Interviewer: Let's start with the sequences. What is the target, and what is the starting binder?

Designer: The target is a DUF2695 domain-containing protein from Nocardioides, possibly one domain of it. Target sequence: MSEMSVADEAERYLRILADPRSQPAPHECLACFVARMLPDFGCDTTLRWAQRFRDLRSPTATGLERRLGGIGGFCDCEIFLNGYRLARHLLVRDLATDELMAPDEDPACSGVRSTSTRPCANWERWARYDTW

The binder is an antibody Fv, a heavy-chain and a light-chain variable domain, with each chain numbered sequentially. Starting design: VH: DVQLQESGPSLVKPSQTLSLTCSVTGDSVTSDAWSWIRKFPGNRLEYMGFVLFRGMTFYNPSLKSRISITRDTSKNQYYLDLNSVTTEDTATYYCANVSGSYWGQGTLVTVSA VL: DIVLTQSPATLSVTPGNSVSLSCRASQSVRIPLHWYQQKSHESPRLLIKYASTLASGIPSRFSGSGSGTDFTLSINSVETEDFGMYFCQQGFKILYTFGGGTKLEIK

Predicted starting complex, target first:
């Protein structure tokens, strides 16, 4: 019965919303917020975390979904799959393989205006494939 | 040059966990998005899921209660765990980056009593 | 899920002739539609990305066209090395999905 599964998922989502971790920090950017929510709470194939950020910090940013779709971000994980990656200067070199990798600890958000929905300086656009 | 190689058992009993390793050379496991894809008898391909930087994951909803994709950056490997397998999980399993530019050779896993 | 329907299921061709393979999506996938070749006992090989962009190292006799729901892979002057399976894949929205494939075989 898919109806019970839907009802159970909605209750879990409401419990997450009560979790203090589901609040953007002051001056935290959208990308840093979504990036920390995904490991803990997952992607449900929608932009729910990007939209929560917008609703809490910049409710007048009604063009957010269109802008994210323009970079291939139709769900929260696609924001990073297709849109943004960690800036190169924040990567660390693995001494064993001599390759660049993400740091063990997440870099602190470098900050944005409180009403901004743009990524902070920690993020850069992918140039992997350029059409959506 | 980037190369991917699957390793793990070729035979798994029903109800057990299928565990596979993908070894990546020529690129860091943290620099791309890495996926597992399987091909069933009869040539049907199924996208199982992927892992991104920081360990973010997406799982095929039909598998989400049974699947786990993880990585070990120190070994430059990523992994598939598929719990509670049945004979319907018999397939050739591939690791690949999400863009599809690089694929492993594939490993046939048979689920049989 | 976005369903991709490939036709024909099997296509027999004499080397030197040209062929076209069809992939139709159950809803628009805009441009992120990719084509793969898989020969016997080999892994898939990316041929065309984003509907029409030739992947690195792929011969120019391969080409792709289409957008939205209707896509075509064309092989101009088929060579003996081209026989095998061809799959389309949408990369527009997760869950990413594959078509059922077209087998290209010698006539």
């Amino acid at each position: 019965m898919s109806e019970m599964s839907v009802a159970d998922e909605a209750e879990r989502y409401l419990r997450i919303l009560a979790d203090p971790r589901s609040q953007p920090a002051p001056h935290e950017c959208l990308a840093c917020f979504v990036a920390r929510m995904l490991p803990d709470f997952g992607c449900d194939t929608t932009l729910r975390w990007a939209q929560r950020f917008r609703d809490l910090r910049s409710p007048t940013a009604t063009g957010l979904e269109r802008r994210l779709g323009g970079i291939g971000g139709f769900c929260d994980c696609e924001i990073f799959l297709n849109g943004y990656r960690l800036a190169r200067h924040l990567l660390v070199r693995d001494l064993a393989t001599d390759e660049l990798m993400a740091p063990d600890e997440d870099p602190a958000c470098s900050g944005v205006r409180s009403t901004s929905t743009r990524p902070c300086a920690n993020w850069e656009r992918w140039a992997r494939y350029d059409t959506w | 040059d980037v190369q991917l190689q699957e390793s793990g058992p070729s035979l798994v009993k029903p109800s057990q966990t299928l565990s596979l390793t993908c070894s990546v050379t020529g690129d860091s496991v943290t620099s791309d998005a890495w996926s597992w894809i399987r091909k069933f008898p009869g040539n049907r391909l199924e996208y199982m899921g992927f892992v991104l930087f920081r360990g973010m994951t997406f799982y095929n909803p039909s598998l989400k209660s049974r699947i786990s994709i993880t990585r070990d950056t120190s070994k430059n490997q990523y992994y598939l765990d598929l719990n509670s397998v049945t004979t319907e999980d018999t397939a050739t399993y591939y690791c690949a980056n999400v863009s599809g530019s690089y694929w492993g050779q594939g490993t046939l896993v048979t689920v049989s009593a | 899920d976005i369903v991709l329907t490939q036709s024909p299921a099997t296509l027999s061709v004499t080397p030197g002739n040209s062929v076209s393979l069809s992939c139709r999506a159950s809803q628009s996938v805009r441009i992120p539609l990719h084509w793969y070749q898989q020969k016997s006992h080999e892994s898939p090989r990316l041929l065309i990305k984003y509907a029409s962009t030739l992947a690195s190292g792929i011969p120019s006799r391969f080409s792709g066209s289409g957008s939205g729901t209707d896509f075509t892979l064309s092989i101009n002057s088929v060579e003996t090395e081209d026989f095998g399976m061809y799959f389309c894949q949408q990369g527009f929205k997760i869950l990413y999905t594959f078509g059922g494939g077209t087998k290209l075989e010698i006539k």

Interviewer: What does the site look like?

Designer: It is a largely greasy surface. Target Leu38, Pro39, Phe80, Leu81 and Met101 offer hydrophobic contact, Phe74 and Trp132 add aromatic rings, and Glu78, Glu99, Asp106 and Arg128 bring charge. Every structure here is modelled, and every change in binding is a prediction, not a measurement.

Interviewer: The first trial pairs heavy-chain p.Ser28Lys with heavy-chain p.Phe53Leu. After these substitutions, is the binder predicted to bind the target more or less avidly?

Designer: Far less avidly, by prediction, so the starting design remains the best design so far. Ser28, in CDR-H1, hydrogen-bonds through its backbone to target Glu99 and through its side chain to the backbone of Leu100. Phe53, in CDR-H2, rests on target Phe80 and Trp123. The model finds no placement of the variant it can trust, so the new contacts are unknown. One plausible factor is that leucine gives up the aromatic ring that faced two aromatic residues.

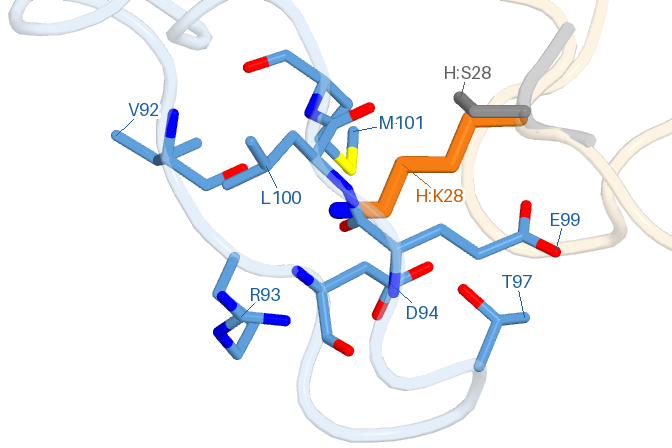
Heavy-chain p.Ser28Lys laid onto the earlier design's pose, with the old side chain gray, the new one orange, and target Val92, Arg93, Asp94, Thr97, Glu99, Leu100 and Met101 blue. Dashes in these pictures mark polar contacts in a single prediction; a bond that most other predictions lack is treated as absent in the text.

Interviewer: Next come heavy-chain p.Phe53Val and heavy-chain p.Phe58Asn. Relative to the best design so far, would they be expected to raise or lower binding?

Designer: The prediction is a large drop, so neither is kept. Both positions are in CDR-H2. Phe53 has the aromatic contacts just described, while Phe58 only grazes target Thr45 and Cys77. Again there is no reliable pose to read. Valine is smaller than phenylalanine and has no ring, which probably hurts, but the trial can't separate that from the effect of the polar asparagine.

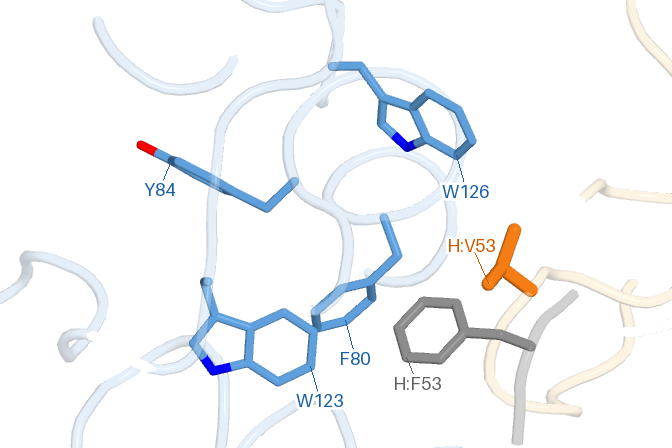
Heavy-chain p.Phe53Val laid onto the earlier design's pose, with target Phe80, Tyr84, Trp123 and Trp126.

Interviewer: Now two CDR-H1 substitutions, heavy-chain p.Asp27Arg and heavy-chain p.Asp32Val. Is this variant predicted to be a stronger or weaker binder than the best design so far?

Designer: Much weaker, according to the prediction, and the best design so far stands. Asp27 hydrogen-bonds to target Glu99 through its backbone, and Asp32 forms a salt bridge with target Arg128. The variant's pose is too uncertain to interpret. Valine carries no charge, so it cannot replace that salt bridge, which may account for part of the loss. The share due to Arg27 is unclear.

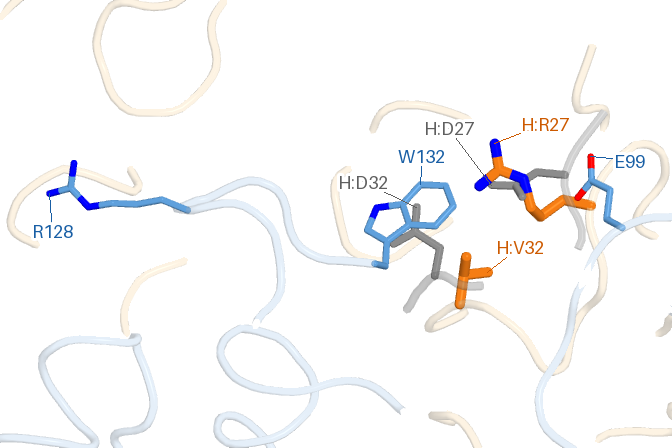
Heavy-chain p.Asp32Val and p.Asp27Arg, with target Glu99, Arg128 and Trp132.

Interviewer: Heavy-chain p.Arg54Met and light-chain p.Phe92Met are next. Are they expected to increase the affinity of the binder for the target?

Designer: No; a decrease is expected, and both are dropped. Arg54, in CDR-H2, makes a salt bridge with target Asp106 and also lies against Trp123. Met54 keeps Trp123 and reaches Ala35 and Phe80, but being uncharged it cannot pair with the aspartate. In CDR-L3, Phe92 sits on target Phe74, whereas Met92 merely brushes Glu78. Light-chain Tyr96 also loses its hydrogen bond to Glu78. The lost charge pairing is a likely contributor, though the two substitutions came together.

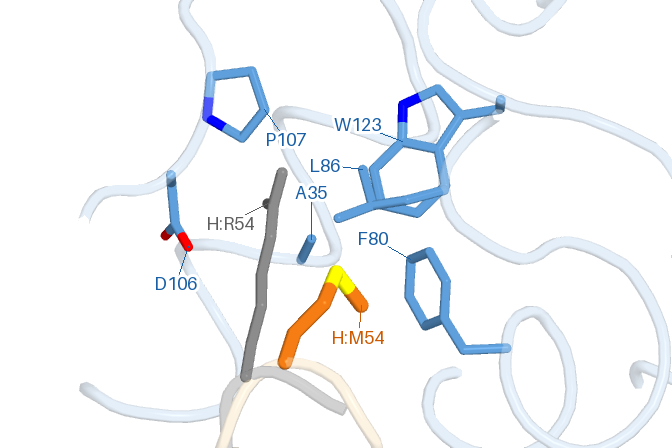
Heavy-chain p.Arg54Met, with target Ala35, Phe80, Leu86, Asp106, Pro107 and Trp123.

Interviewer: Take heavy-chain p.Phe53Leu together with heavy-chain p.Ser99Gly. Are they predicted to improve complementarity at the interface with the target?

Designer: No, binding is predicted to worsen greatly, so neither goes forward. Phe53 still has target Phe80 and Trp123 beneath it, and Ser99, in CDR-H3, makes only slight contact with Arg128. No dependable pose emerges for the variant. The loss of the ring at position 53 is again a reasonable suspect, but glycine could also contribute by loosening the loop.

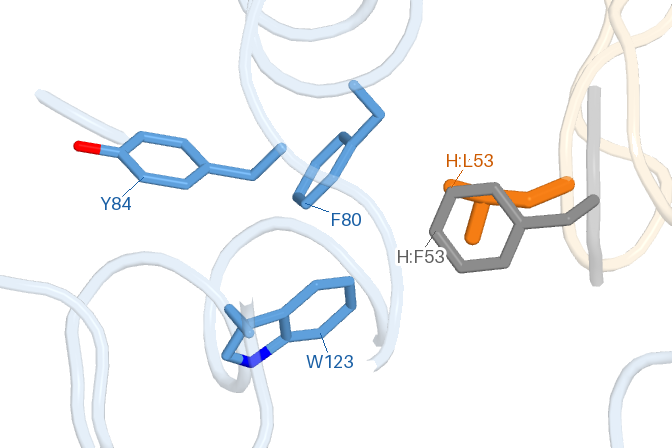
Heavy-chain p.Phe53Leu, with target Phe80, Tyr84 and Trp123.

Interviewer: Then heavy-chain p.Met56Val with light-chain p.Ile31Asn. How would you characterise their predicted impact on the bound state?

Designer: The bound state is predicted to be stabilised, and this variant becomes the best design so far. In CDR-H2, Met56 touches target Ala35, Leu38, Pro39 and Phe80; Val56 keeps only Leu38 and Pro39. In CDR-L1, Ile31 hardly meets Thr131, while Asn31 rests on Trp132. The whole pose shifts: heavy-chain Phe53 trades Trp123 for Ala35, and light-chain Ile94 loses a backbone hydrogen bond to Glu78. Contacts are lost as well as gained, so they don't explain the improvement, and neither substitution can claim it alone.

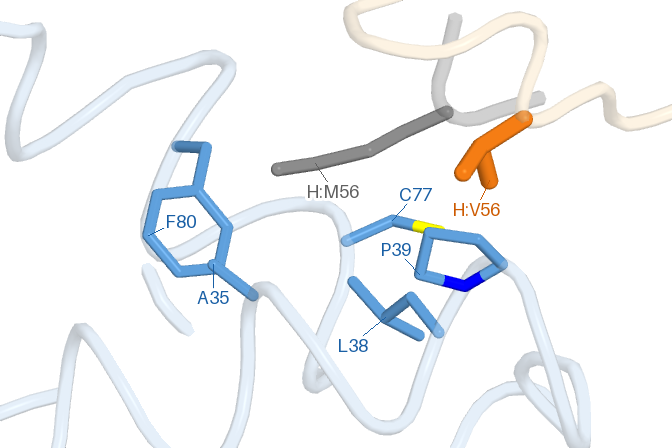
Heavy-chain p.Met56Val, with target Ala35, Leu38, Pro39, Cys77 and Phe80.

Interviewer: Light-chain p.Phe92Lys is tried by itself. Is the binder now predicted to bind the target more or less avidly?

Designer: Less avidly, the model suggests, and phenylalanine stays. This CDR-L3 side chain lies on target Phe74 both before and after. What changes is its character: lysine replaces an aromatic ring with a flexible, charged chain, probably a poorer match for another ring. Since nothing else was substituted, the predicted loss belongs to this change.

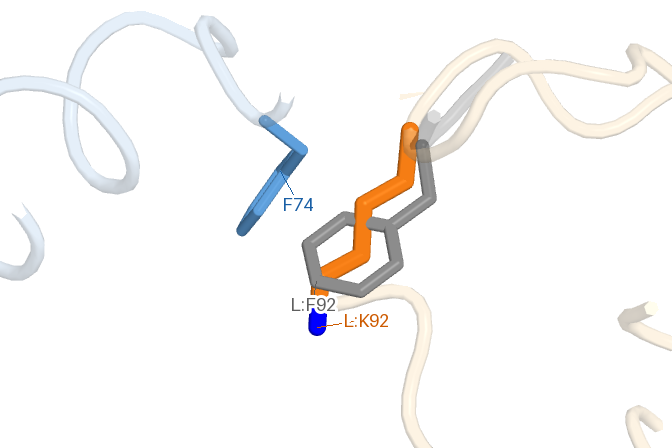
Light-chain p.Phe92Lys, with the old binder laid onto the new pose and target Phe74 shown.

Interviewer: Next, heavy-chain p.Val56Leu and heavy-chain p.Ser99Gly. Relative to the best design so far, would they be expected to raise or lower binding?

Designer: A substantial drop is predicted, and the best design so far is unchanged. Val56 contacts target Leu38 and Pro39, but Leu56 holds only Leu38. Ser99, which now lies on target Tyr129, becomes a glycine that scarcely reaches it. Glycine has no side chain to offer, which may matter here. Still, heavy-chain Ser28, Thr30 and Ala33 gain contacts, so the size of the drop isn't fully explained.

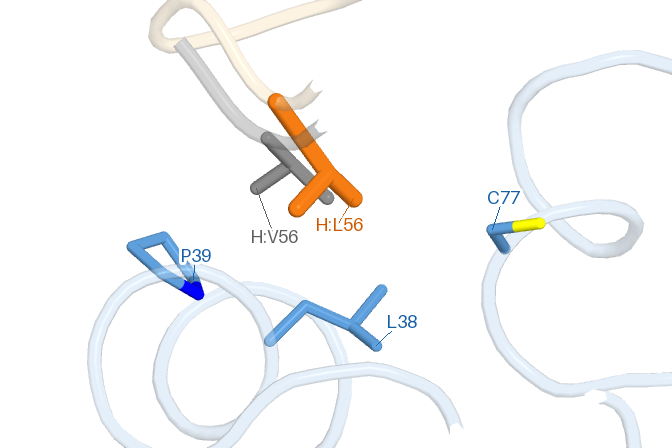
Heavy-chain p.Val56Leu, with target Leu38, Pro39 and Cys77.

Interviewer: Heavy-chain p.Ser28Asn is a single substitution. Is it predicted to be a stronger or weaker binder than the best design so far?

Designer: Neither; it is predicted to be about on par, and serine is retained. In the current pose Ser28 rests on target Met101. Asn28 keeps that contact and adds a hydrogen bond to Asp94. The gain may be offset by the cost of stripping water from polar groups.

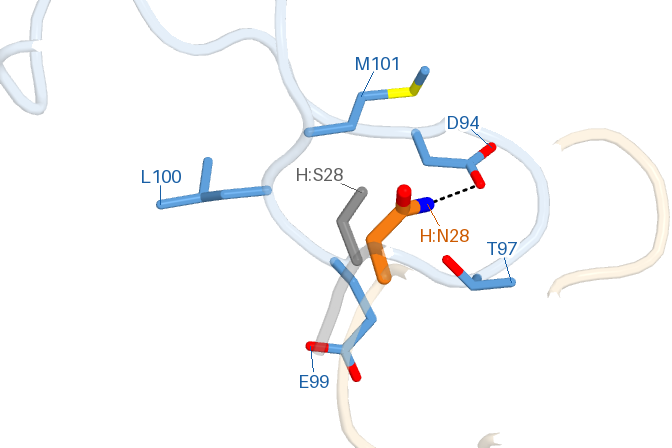
Heavy-chain p.Ser28Asn, with target Asp94, Thr97, Glu99, Leu100 and Met101.

Interviewer: What about heavy-chain p.Thr30Asn with heavy-chain p.Ser101Asp? Are they expected to increase affinity?

Designer: No; no real change is expected, and neither is adopted. In CDR-H1, Thr30 lies against target Ala102 and its side chain hydrogen-bonds to that residue's backbone. Asn30 keeps the contact but loses the hydrogen bond. In CDR-H3, Ser101 has no steady contact, and Asp101 only skims Arg128. Elsewhere, light-chain Lys93 gains a backbone hydrogen bond to target Glu78, while light-chain Tyr96 loses a hydrogen bond to the same residue. Small gains and losses plausibly cancel.

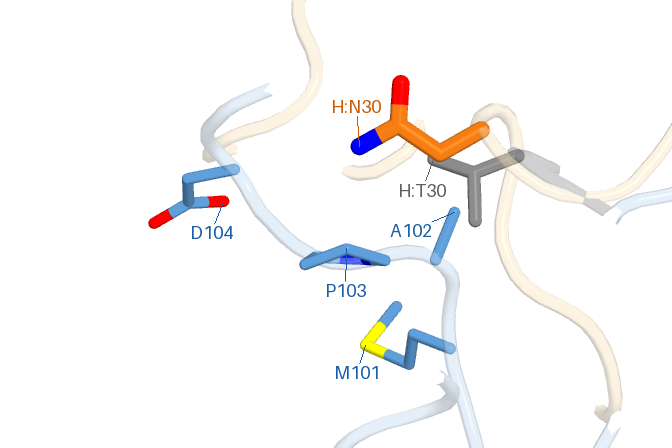
Heavy-chain p.Thr30Asn, with target Met101, Ala102, Pro103 and Asp104.

Interviewer: Heavy-chain p.Ser31Ile, on its own. Is it predicted to improve complementarity at the interface?

Designer: Yes, binding is predicted to improve, and this is now the best design so far. Ser31, in CDR-H1, has only a glancing contact with target Trp126. Ile31 settles on Leu91 and Met101 instead. A greasy side chain meeting greasy neighbours is the likely reason, and as a lone substitution it earns the credit, even though heavy-chain Ser99 loses its contact with Tyr129.

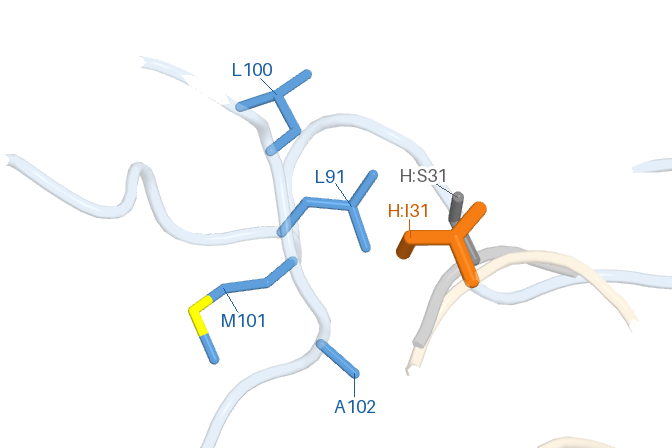
Heavy-chain p.Ser31Ile, with target Leu91, Leu100, Met101 and Ala102.

Interviewer: And heavy-chain p.Asp27Ser, also alone? How is it predicted to affect the bound state?

Designer: The bound state is predicted to be essentially unaltered, so aspartate stays. Both Asp27 and Ser27 make only marginal contact with target Glu99. With so little interaction at stake, removing the charge probably matters little.

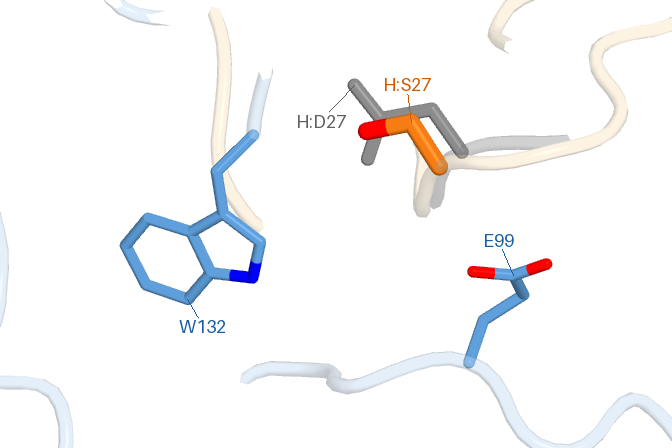
Heavy-chain p.Asp27Ser, with target Glu99 and Trp132.

Interviewer: Now heavy-chain p.Ile31Lys and light-chain p.Pro32Leu. Is the predicted binding more avid, or less?

Designer: Less avid, it seems from the prediction, and both are rejected. Lys31 still touches target Met101 and picks up Leu100, but loses Leu91. In CDR-L1, Pro32 lies on Trp132, and Leu32 finds no steady contact. Light-chain Tyr50 leaves Trp132 too. Putting a charge among hydrophobic residues is probably unfavourable, though the light-chain losses may weigh as much.

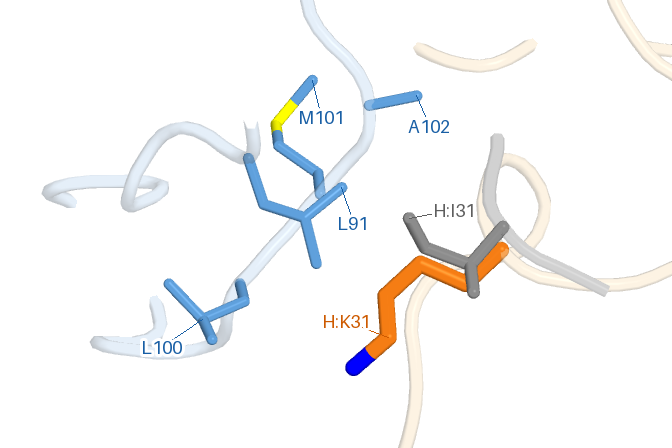
Heavy-chain p.Ile31Lys, with target Leu91, Leu100, Met101 and Ala102.

Interviewer: Light-chain p.Tyr50Ile and light-chain p.Thr53Phe, both in CDR-L2. Would they be expected to raise or lower binding?

Designer: A rise is predicted, and the pair is carried forward as the best design so far. Tyr50 touches target Tyr129, Asp130 and Trp132; Ile50 keeps only Trp132. Thr53 has no steady contact, whereas Phe53 lies on Thr131. Light-chain Leu95 also gains Thr45. The larger side chain at position 53 may help by covering surface left bare before, but the two substitutions weren't separated.

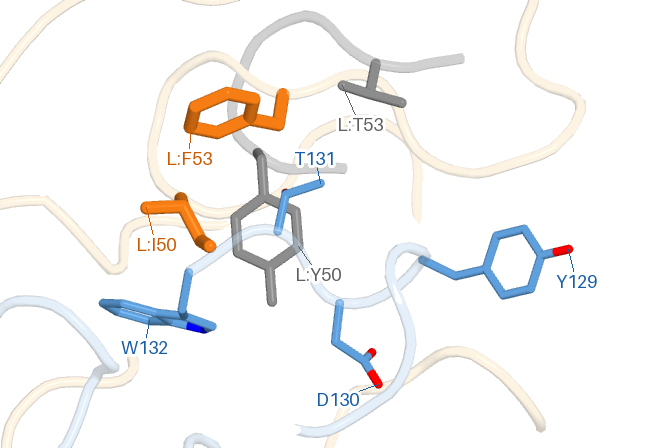
Light-chain p.Tyr50Ile and p.Thr53Phe, with target Tyr129, Asp130, Thr131 and Trp132.

Interviewer: So where does the design end up?

Designer: That last variant is the overall best, predicted to bind far better than the start. It carries heavy-chain p.Ser31Ile and p.Met56Val, and light-chain p.Ile31Asn, p.Tyr50Ile and p.Thr53Phe. Final design: VH: DVQLQESGPSLVKPSQTLSLTCSVTGDSVTIDAWSWIRKFPGNRLEYMGFVLFRGVTFYNPSLKSRISITRDTSKNQYYLDLNSVTTEDTATYYCANVSGSYWGQGTLVTVSA VL: DIVLTQSPATLSVTPGNSVSLSCRASQSVRNPLHWYQQKSHESPRLLIKIASFLASGIPSRFSGSGSGTDFTLSINSVETEDFGMYFCQQGFKILYTFGGGTKLEIK

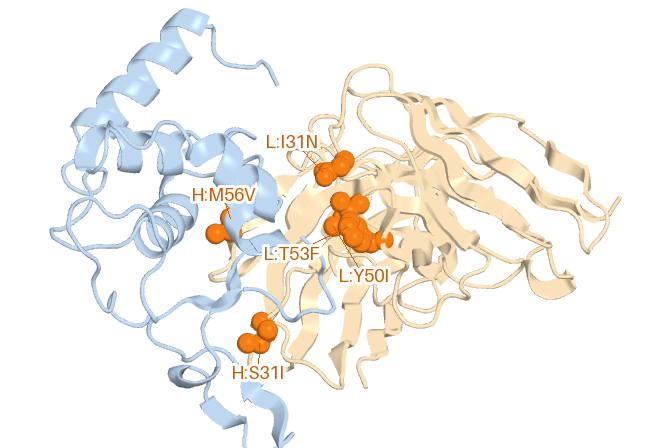
The whole final complex, with the target pale blue, the binder pale orange, and the side chains that differ from the start shown as orange spheres.

Interviewer: What does this target want from a binder?

Designer: The predictions favor hydrophobic side chains over the greasy surface, with charge kept for a few matching spots. On the heavy chain, position 31 wants a greasy residue such as isoleucine against target Leu91 and Met101. Position 53 seems to want phenylalanine: every trial that shrank it was predicted to fall sharply, though always alongside another substitution. At 56, valine over Leu38 and Pro39 looks preferable to methionine or leucine, with the same caveat.

Arg54 is worth keeping for its salt bridge with target Asp106, and Asp32 is best left acidic, though neither was tested alone. Phe50, Leu52 and Val98 cover target Leu81 and were never varied, so their importance is only inferred.

On the light chain, position 92 wants an aromatic ring over Phe74; lysine alone was predicted to hurt. Ile94 reaches Thr45 and Cys75 and hydrogen-bonds to Glu78 through its backbone, but it too was never varied. Pro32 and Ile50 rest on Trp132, and Phe53 adds contact at Thr131.

Avoid lysine at the greasy contacts, smaller residues at heavy-chain 53, and, more tentatively, glycine at heavy-chain 99. Heavy-chain 27, 28 and 30 are predicted to tolerate modest polar swaps without apparent benefit, but that tolerance may not extend to arginine at 27 or lysine at 28.